Mutating a nanobody against Cas2

The target is the CRISPR-associated protein Cas2 from unclassified Gammaproteobacteria: MKYAVVINLDYSSHPQALLGRLWQDIKHGMEEAGFARDGRCFTIQLPREQACALARSVMEQLAAQSEYHAHHIHSYLKDFYGYDVSATTNLLVAPLDGIVVRQERED

The starting nanobody, numbered sequentially along its chain, is: QVQLVESGGGLVQAGGSLRLSCAASGITSSIIIMGWYRQAPGKERELVAGIILIIDSTYYADSVKGRFTISRDNAKNTVYLQMNSLKPEDTAVYYCAARRKGDPDKFYWGQGTQVTVSS

Predicted structure:
């Protein structure tokens, strides 16, 4: 079972230098917890409940740090959500009937 | 850097119980997830149970829910698998597994312990 957690910061409402530091701490904390990262998407081979609880634990640990405690870490987040990636579709496979794929070699 | 040693396997009649233990040694402060997997002859290794140590959260394969319980000693880097109502289908080599922080997707394995359930 593979689960994904997406974390986006609210750059429109806060100083970029502060969010830059927070983002580095989030990346480190999520990777230390065992998540693999692709941009703002963090994945782990765990069931939904455990993956979500683990991601929340990372954010709670960051919130306890003095730098972030005074600013209520959740106020910096634009998105913090998860989804199940076990059922994915590769859209690069052959198209459905009636759809033509054009490539350079057709020249 | 992490070593896992399983114990408690053996031969038991159907309906019986066994308790497996897995002791971790080495750089154990880095362990974030421990669990049990099993492999029957001619089959792939499959999850049995796991525990996420920092949040104390457990999870199980559907085939063992209600019969098996994973637990740990809070003062030790040891996990247990209590196996009740054993069936011949539970016959397998049982492996302890650990995952460390900083190593996504890498599992550390014990050498395994045989569990045989006779009918």
């Amino acid at each position: 079972m593979k689960y994904a957690v997406v974390i986006n910061l609210d750059y429109s409402s806060h100083p970029q230098a502060l969010l830059g530091r927070l983002w580095q701490d989030i990346k480190h904390g999520m990777e230390e917890a065992g998540f693999a990262r692709d941009g703002r998407c963090f994945t782990i081979q765990l069931p939904r409940e455990q993956a979500c609880a683990l991601a929340r634990s990372v954010m709670e640990q960051l919130a306890a740090q003095s730098e972030y405690h005074a600013h209520h870490i959740h106020s910096y987040l634009k998105d913090f959500y998860g989804y199940d990636v076990s059922a994915t579709t590769n859209l690069l496979v052959a198209p459905l009937d009636g759809i033509v794929v054009r490539q350079e070699r057709e020249d | 850097q992490v070593q896992l040693v399983e114990s408690g396997g053996g031969l038991v009649q159907a309906g019986g119980s066994l308790r497996l233990s897995c002791a971790a040694s080495g750089i154990t402060s880095s362990i974030i997830i421990m669990g049990w997997y099993r492999q029957a002859p001619g089959k792939e290794r499959e999850l049995v149970a796991g525990i996420i140590l920092i949040i104390d959260s457990t999870y199980y394969a559907d085939s063992v829910k209600g019969r098996f319980t994973i637990s740990r000693d809070n003062a030790k880097n040891t996990v247990y698998l209590q196996m009740n109502s054993l069936k011949p289908e539970d016959t397998a080599v049982y492996y302890c597994a650990a995952r460390r922080k900083g190593d996504p997707d890498k599992f550390y394995w014990g050498q395994g312990t045989q569990v045989t359930v006779s009918s």

All structures and effects on binding here come from computational prediction, not from laboratory measurement.

Each mutant is made from and compared with the best design so far, the baseline. The first carries p.Lys101Asn in the nanobody's CDR3, where lysine rests against the target's Glu32. Is it predicted to hold onto the target as well as before?

Result: No, it holds on far less well in the model, which finds no reliable pose. In this setting, the shorter, neutral side chain may make a poorer partner for the glutamate. The starting design remains the baseline.

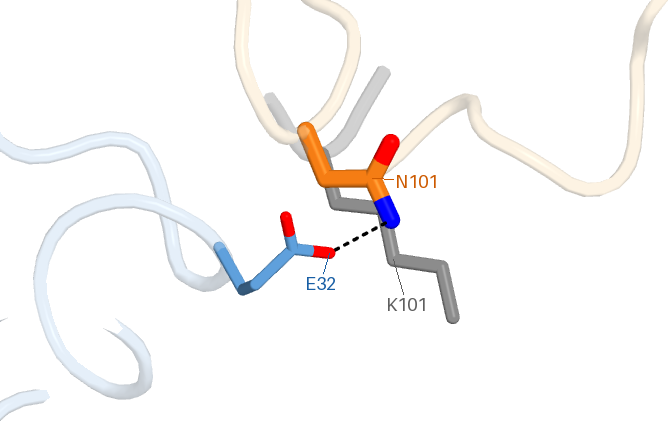
The p.Lys101Asn mutation beside target Glu32, with the old side chain gray, the new one orange and target residues blue. Only one of the repeated predictions is pictured each time, with dashes for its possible hydrogen bonds; a bond that most other predictions lack is treated as absent in the text.

In CDR1, p.Ile33Leu changes a residue that lies against Leu46 in a target loop. Which better describes the mutant's prediction: a stronger binder than the baseline, or a weaker one?

Result: A weaker one, with an uncertain pose, so Ile33 stays. Leucine is similarly hydrophobic, which suggests that isoleucine's branching near the backbone matters here.

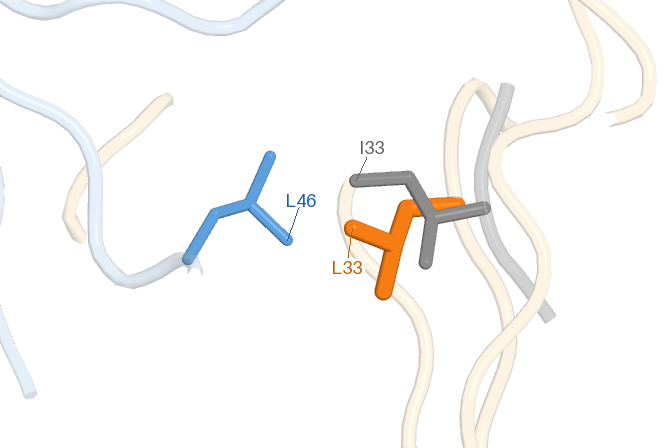
The p.Ile33Leu mutation beside target Leu46.

Tyr59 in CDR2 covers the target's Leu46, Pro47 and Gln50. Weaker or stronger, as modelled: the binder with p.Tyr59Trp?

Result: Stronger. Tryptophan touches the same three residues, and its larger ring system probably buries more of their nonpolar surface. This mutant becomes the baseline.

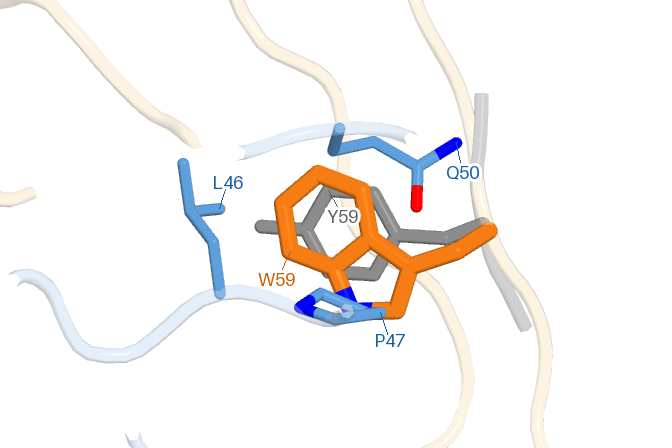
The p.Tyr59Trp mutation with target Leu46, Pro47 and Gln50.

The nanobody's Ser57, also in CDR2, hydrogen-bonds to Gln50 on a target helix. If I introduce p.Ser57Pro, does predicted binding go down?

Result: Yes, it drops sharply, and the complex cannot be modelled with confidence. Proline has no hydroxyl or backbone NH to offer and may also distort the loop. Serine is kept.

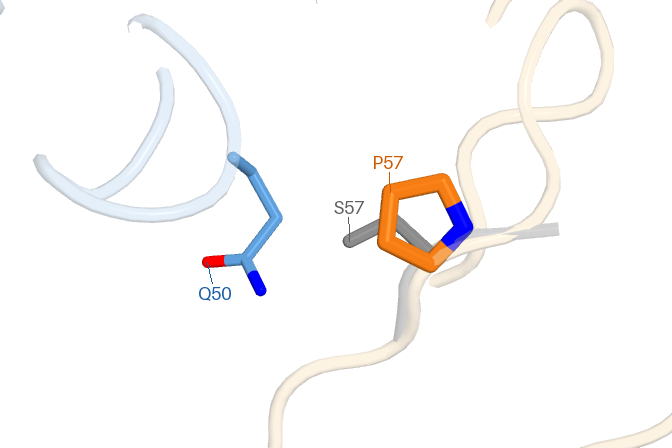
The p.Ser57Pro mutant laid onto the baseline pose, near target Gln50.

The mutation p.Ile52Asp alters a CDR2 residue nestled against the target's Leu46, Gln50 and Leu54. Is this mutant expected to hold on as well as the baseline?

Result: No, its predicted hold is much poorer, and no dependable pose emerges. Burying a negative charge beside two leucines is probably costly. The baseline is unchanged.

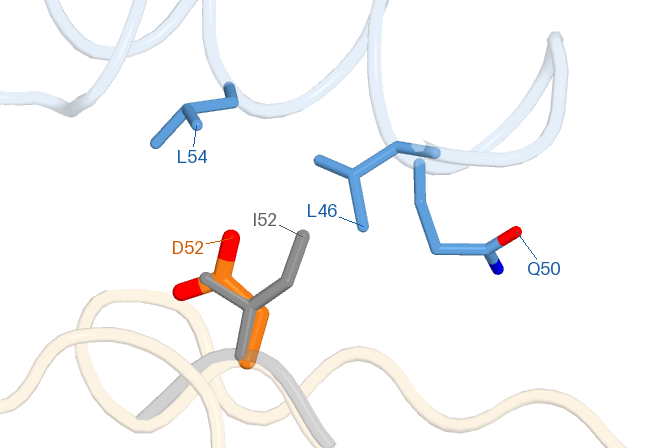
The p.Ile52Asp mutant laid onto the baseline pose, with target Leu46, Gln50 and Leu54.

Phe107 in CDR3 only grazes the target's Gln45. Does the model describe the p.Phe107Leu mutant as a stronger binder or a weaker one?

Result: A weaker one, so it is set aside. Leucine makes no lasting contact with the target, and the nanobody's Asp105 loses its hydrogen bond to Gln45. The harm may therefore be indirect, through a neighbour in the loop.

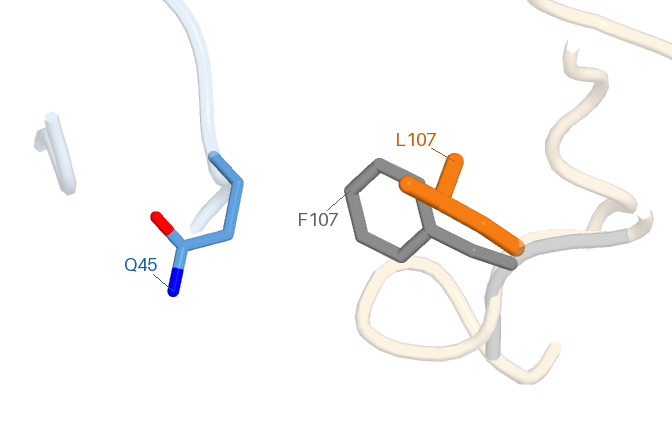
The p.Phe107Leu mutation near target Gln45.

The nanobody's Ile52 still meets the target's Leu46, Gln50 and Leu54. Weaker or stronger in prediction: the binder with p.Ile52Thr?

Result: Neither, and the baseline stands. Threonine keeps Leu46 and Gln50 but loses target Leu54, while the nanobody's Ile54 gains contact with target Ala33. Unlike aspartate, threonine is uncharged and branched like isoleucine, which may be why it is tolerated.

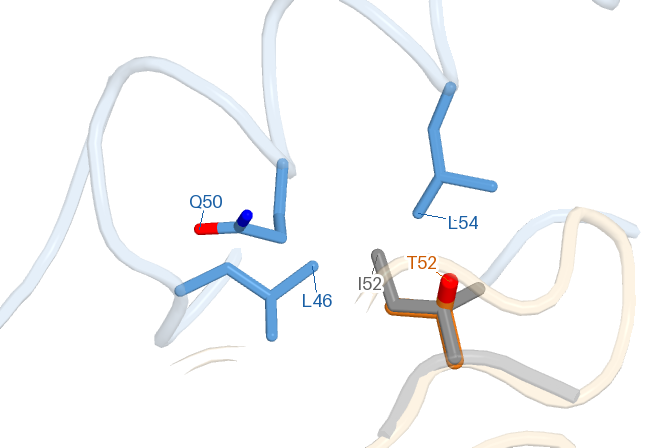
The p.Ile52Thr mutation with target Leu46, Gln50 and Leu54.

Pro104 in CDR3 sits against Gly34 in a target loop. So if I introduce p.Pro104Leu, does computed binding fall?

Result: Yes, steeply, and the model cannot settle on a pose. Proline's compact ring probably fits close to the glycine and steadies CDR3, whereas leucine is bulkier and more flexible. Proline stays.

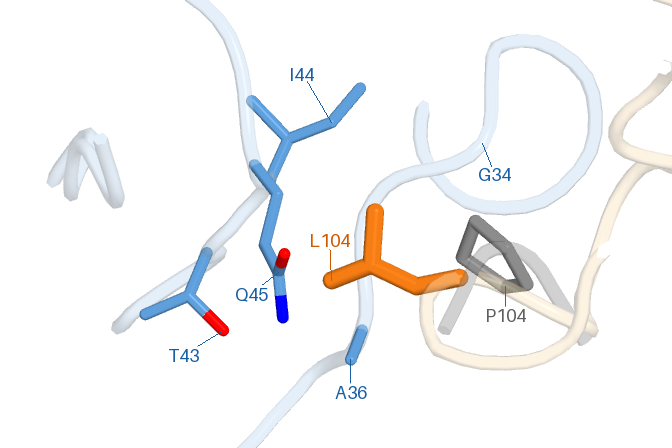
The p.Pro104Leu mutation with target Gly34, Ala36, Thr43, Ile44 and Gln45.

The mutation p.Ile33Leu returns, now on the baseline containing Trp59, where Ile33 still touches the target's Leu46. Does the modelled mutant hold on as well as before?

Result: No, it is predicted to hold on far less well, again without a trustworthy pose, and is discarded. A loss in two backgrounds supports the inference that side-chain shape matters at this position.

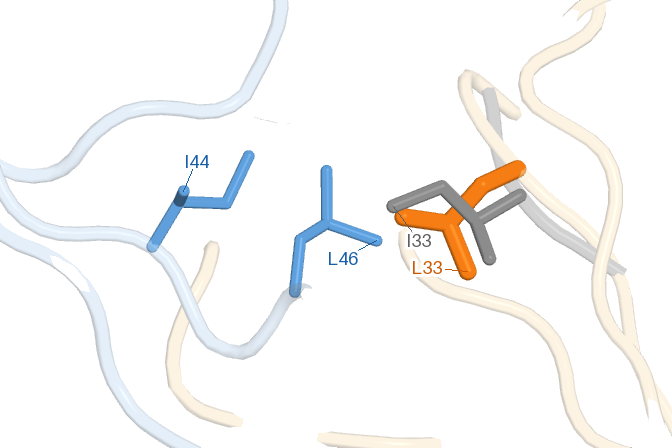
The p.Ile33Leu mutation with target Ile44 and Leu46.

The next mutant combines p.Ile54Leu and p.Trp59Gln in CDR2 with p.Arg99Lys in CDR3. Ile54 touches the target's Leu54, Trp59 covers its Leu46, Pro47 and Gln50, and Arg99 hydrogen-bonds to the backbone of its Gln45. Which is predicted: a stronger binder or a weaker one?

Result: A much weaker one, with no credible pose, so none of the three is adopted. Losing the aromatic surface at 59 is a plausible cause, as is losing arginine's hydrogen bond, but this mutant cannot separate them.

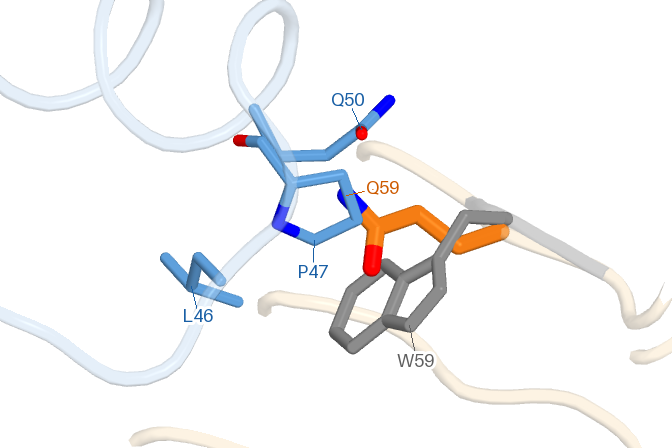
The p.Trp59Gln mutation with target Leu46, Pro47 and Gln50, the mutant laid onto the baseline pose.

Now p.Phe107Ile replaces the CDR3 ring that brushes the target's Gln45. Weaker or stronger, by the model's estimate?

Result: Neither, so Phe107 remains. Isoleucine has no persistent target contact, suggesting that the ring's light touch contributes little. Its contacts do not explain why it fares better than leucine.

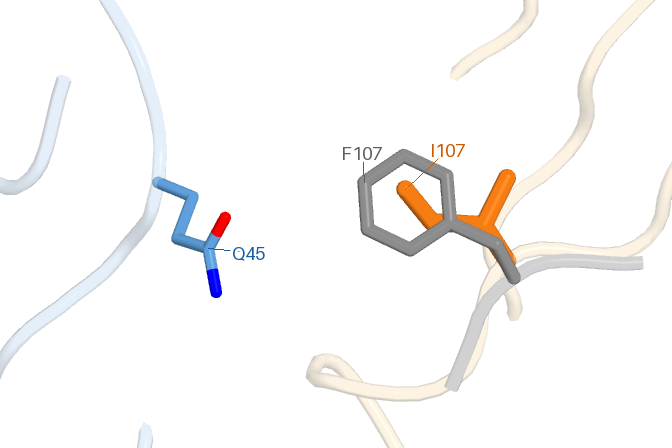
The p.Phe107Ile mutation near target Gln45.

In CDR1, the baseline's Ile32 leans on the target's Gly34. If I introduce p.Ile32Val, is binding expected to go down?

Result: No, the prediction goes up, and this mutant becomes the baseline. Valine rests on target Ala33 instead. The nanobody's Ile33 also gains contact with target Ile44, Pro104 with Ala36, and Phe107 more firmly with Gln45. Removing one methyl group may let CDR1 and CDR3 settle closer.

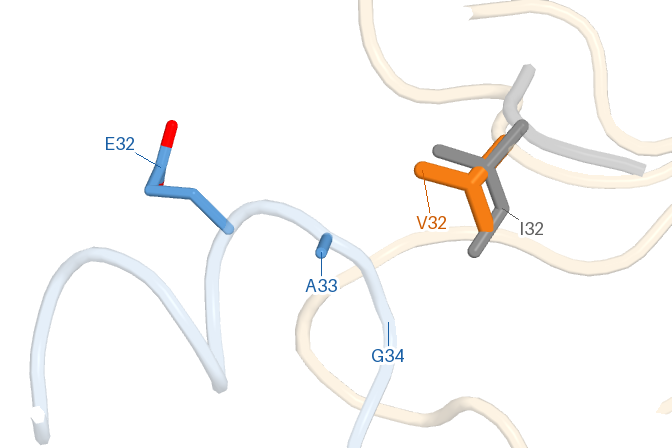
The p.Ile32Val mutation with target Glu32, Ala33 and Gly34.

Another mutant joins p.Ile33Val in CDR1 with p.Ile55Ser and p.Ser57Gly in CDR2. Ile33 contacts the target's Ile44 and Leu46, Ile55 its Ala53 and Leu54, and Ser57 hydrogen-bonds to its Gln50. Is the predicted hold as good as before?

Result: No, the model finds it far poorer and gives no reliable pose. Two hydrophobic side chains shrink and a hydroxyl disappears, and any of these could be responsible. The baseline is retained.

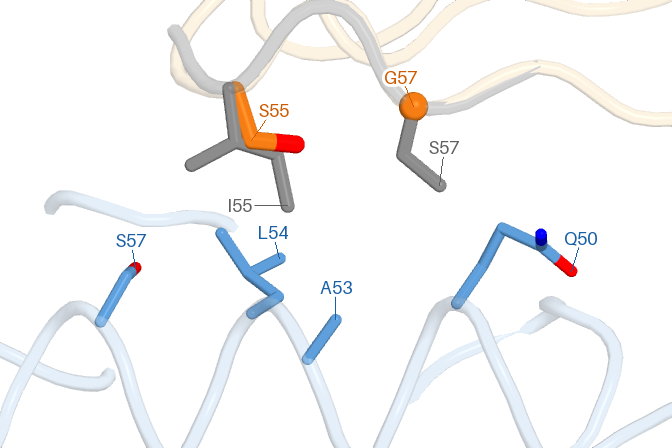
The p.Ile55Ser and p.Ser57Gly mutations with target Gln50, Ala53, Leu54 and Ser57, the mutant laid onto the baseline pose.

On its own, p.Ile54Leu changes the CDR2 residue lying against the target's helical Leu54. Which better describes this mutant as computed: a stronger binder or a weaker one?

Result: Neither; it is predicted to bind equivalently and is not adopted. The new leucine lightly touches the target's Leu54, Ser57 and Gln61, apparently trading one firm contact for several glancing ones. This hints that the other two mutations drove the loss in the triple mutant containing it.

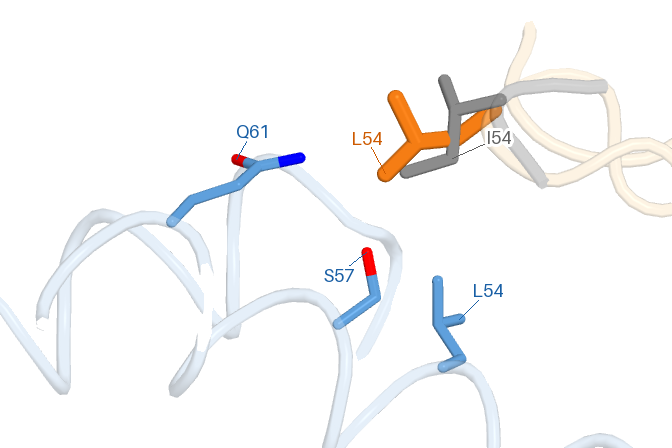
The p.Ile54Leu mutation with target Leu54, Ser57 and Gln61.

Next, p.Ile52Val and p.Ile54Leu in CDR2 come with p.Lys101Asn in CDR3. Ile52 touches the target's Leu46, Gln50 and Leu54, Ile54 touches that same Leu54, and Lys101 now forms a salt bridge with its Glu32. Weaker or stronger, as predicted?

Result: Stronger, and all three enter the baseline. The nanobody's Val52 and Leu54 keep their predecessors' partners, while Phe107 loses its contact with target Gln45. Asn101 rests on target Glu32 and hydrogen-bonds to its backbone, perhaps compensating for the salt bridge. No single mutation can take the credit. Since p.Lys101Asn alone was very damaging in the starting design, its effect seems to depend on the surrounding residues.

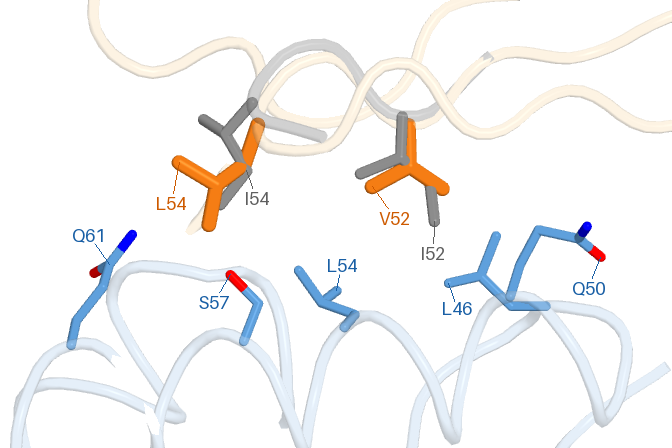
The p.Ile52Val and p.Ile54Leu mutations with target Leu46, Gln50, Leu54, Ser57 and Gln61.

Consider p.Ile55Arg and p.Trp59Tyr in CDR2, plus p.Asn101Glu in CDR3. Ile55 lies on the target's Ala53 and Leu54, Trp59 on its Leu46, Pro47 and Gln50, and Asn101 bonds to the backbone of its Glu32. If I introduce all three, does modelled binding go down?

Result: Yes, it drops greatly, leaving the pose uncertain and the baseline unchanged. Arginine brings charge to a nonpolar patch, tyrosine undoes an earlier gain, and glutamate may repel target Glu32. Their separate shares are unknown.

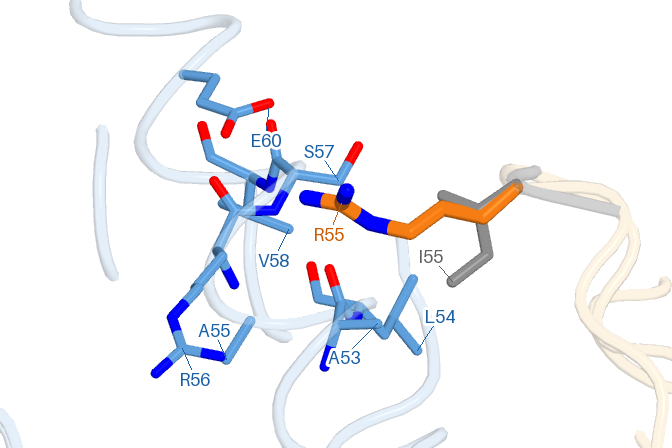
The p.Ile55Arg mutation with target Ala53, Leu54, Ala55, Arg56, Ser57, Val58 and Glu60, the mutant laid onto the baseline pose.

The best design overall carries p.Ile32Val, p.Ile52Val, p.Ile54Leu, p.Tyr59Trp and p.Lys101Asn. It has a confidently modelled interface and is predicted to bind far better than the start. Its sequence is: QVQLVESGGGLVQAGGSLRLSCAASGITSSIVIMGWYRQAPGKERELVAGIVLLIDSTWYADSVKGRFTISRDNAKNTVYLQMNSLKPEDTAVYYCAARRNGDPDKFYWGQGTQVTVSS

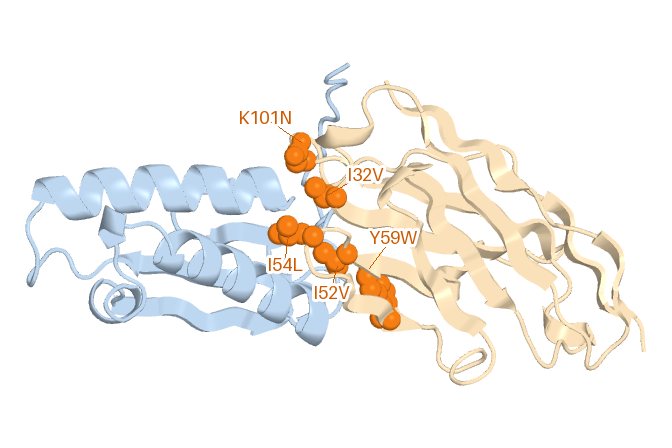
The whole final complex, with the target pale blue, the nanobody pale orange and side chains that differ from the start as orange spheres.

The predictions favor a largely hydrophobic surface over the target's Leu46, Pro47, Ala53 and Leu54. In CDR2, that means tryptophan at 59, an uncharged, branched side chain at 52, isoleucine or leucine at 54, and isoleucine at 55. In CDR1, they favor valine at 32 against target Ala33, and isoleucine at 33 against target Ile44 and Leu46. Pro104 in CDR3 suits the target's small Gly34 and Ala36.

Polar contacts complete the modelled interface. The nanobody's Ser57 and Thr58 backbone bond to target Gln50, Arg99 and Asp105 to target Gln45, and Asn101, in the final background, to the backbone of target Glu32. The predictions argue against aspartate at 52, proline at 57, and leucine at 33, 104 or 107. Less certainly, because these were tried only in combinations, they discourage polar or charged residues at 55, glutamine at 59 and a negative charge at 101.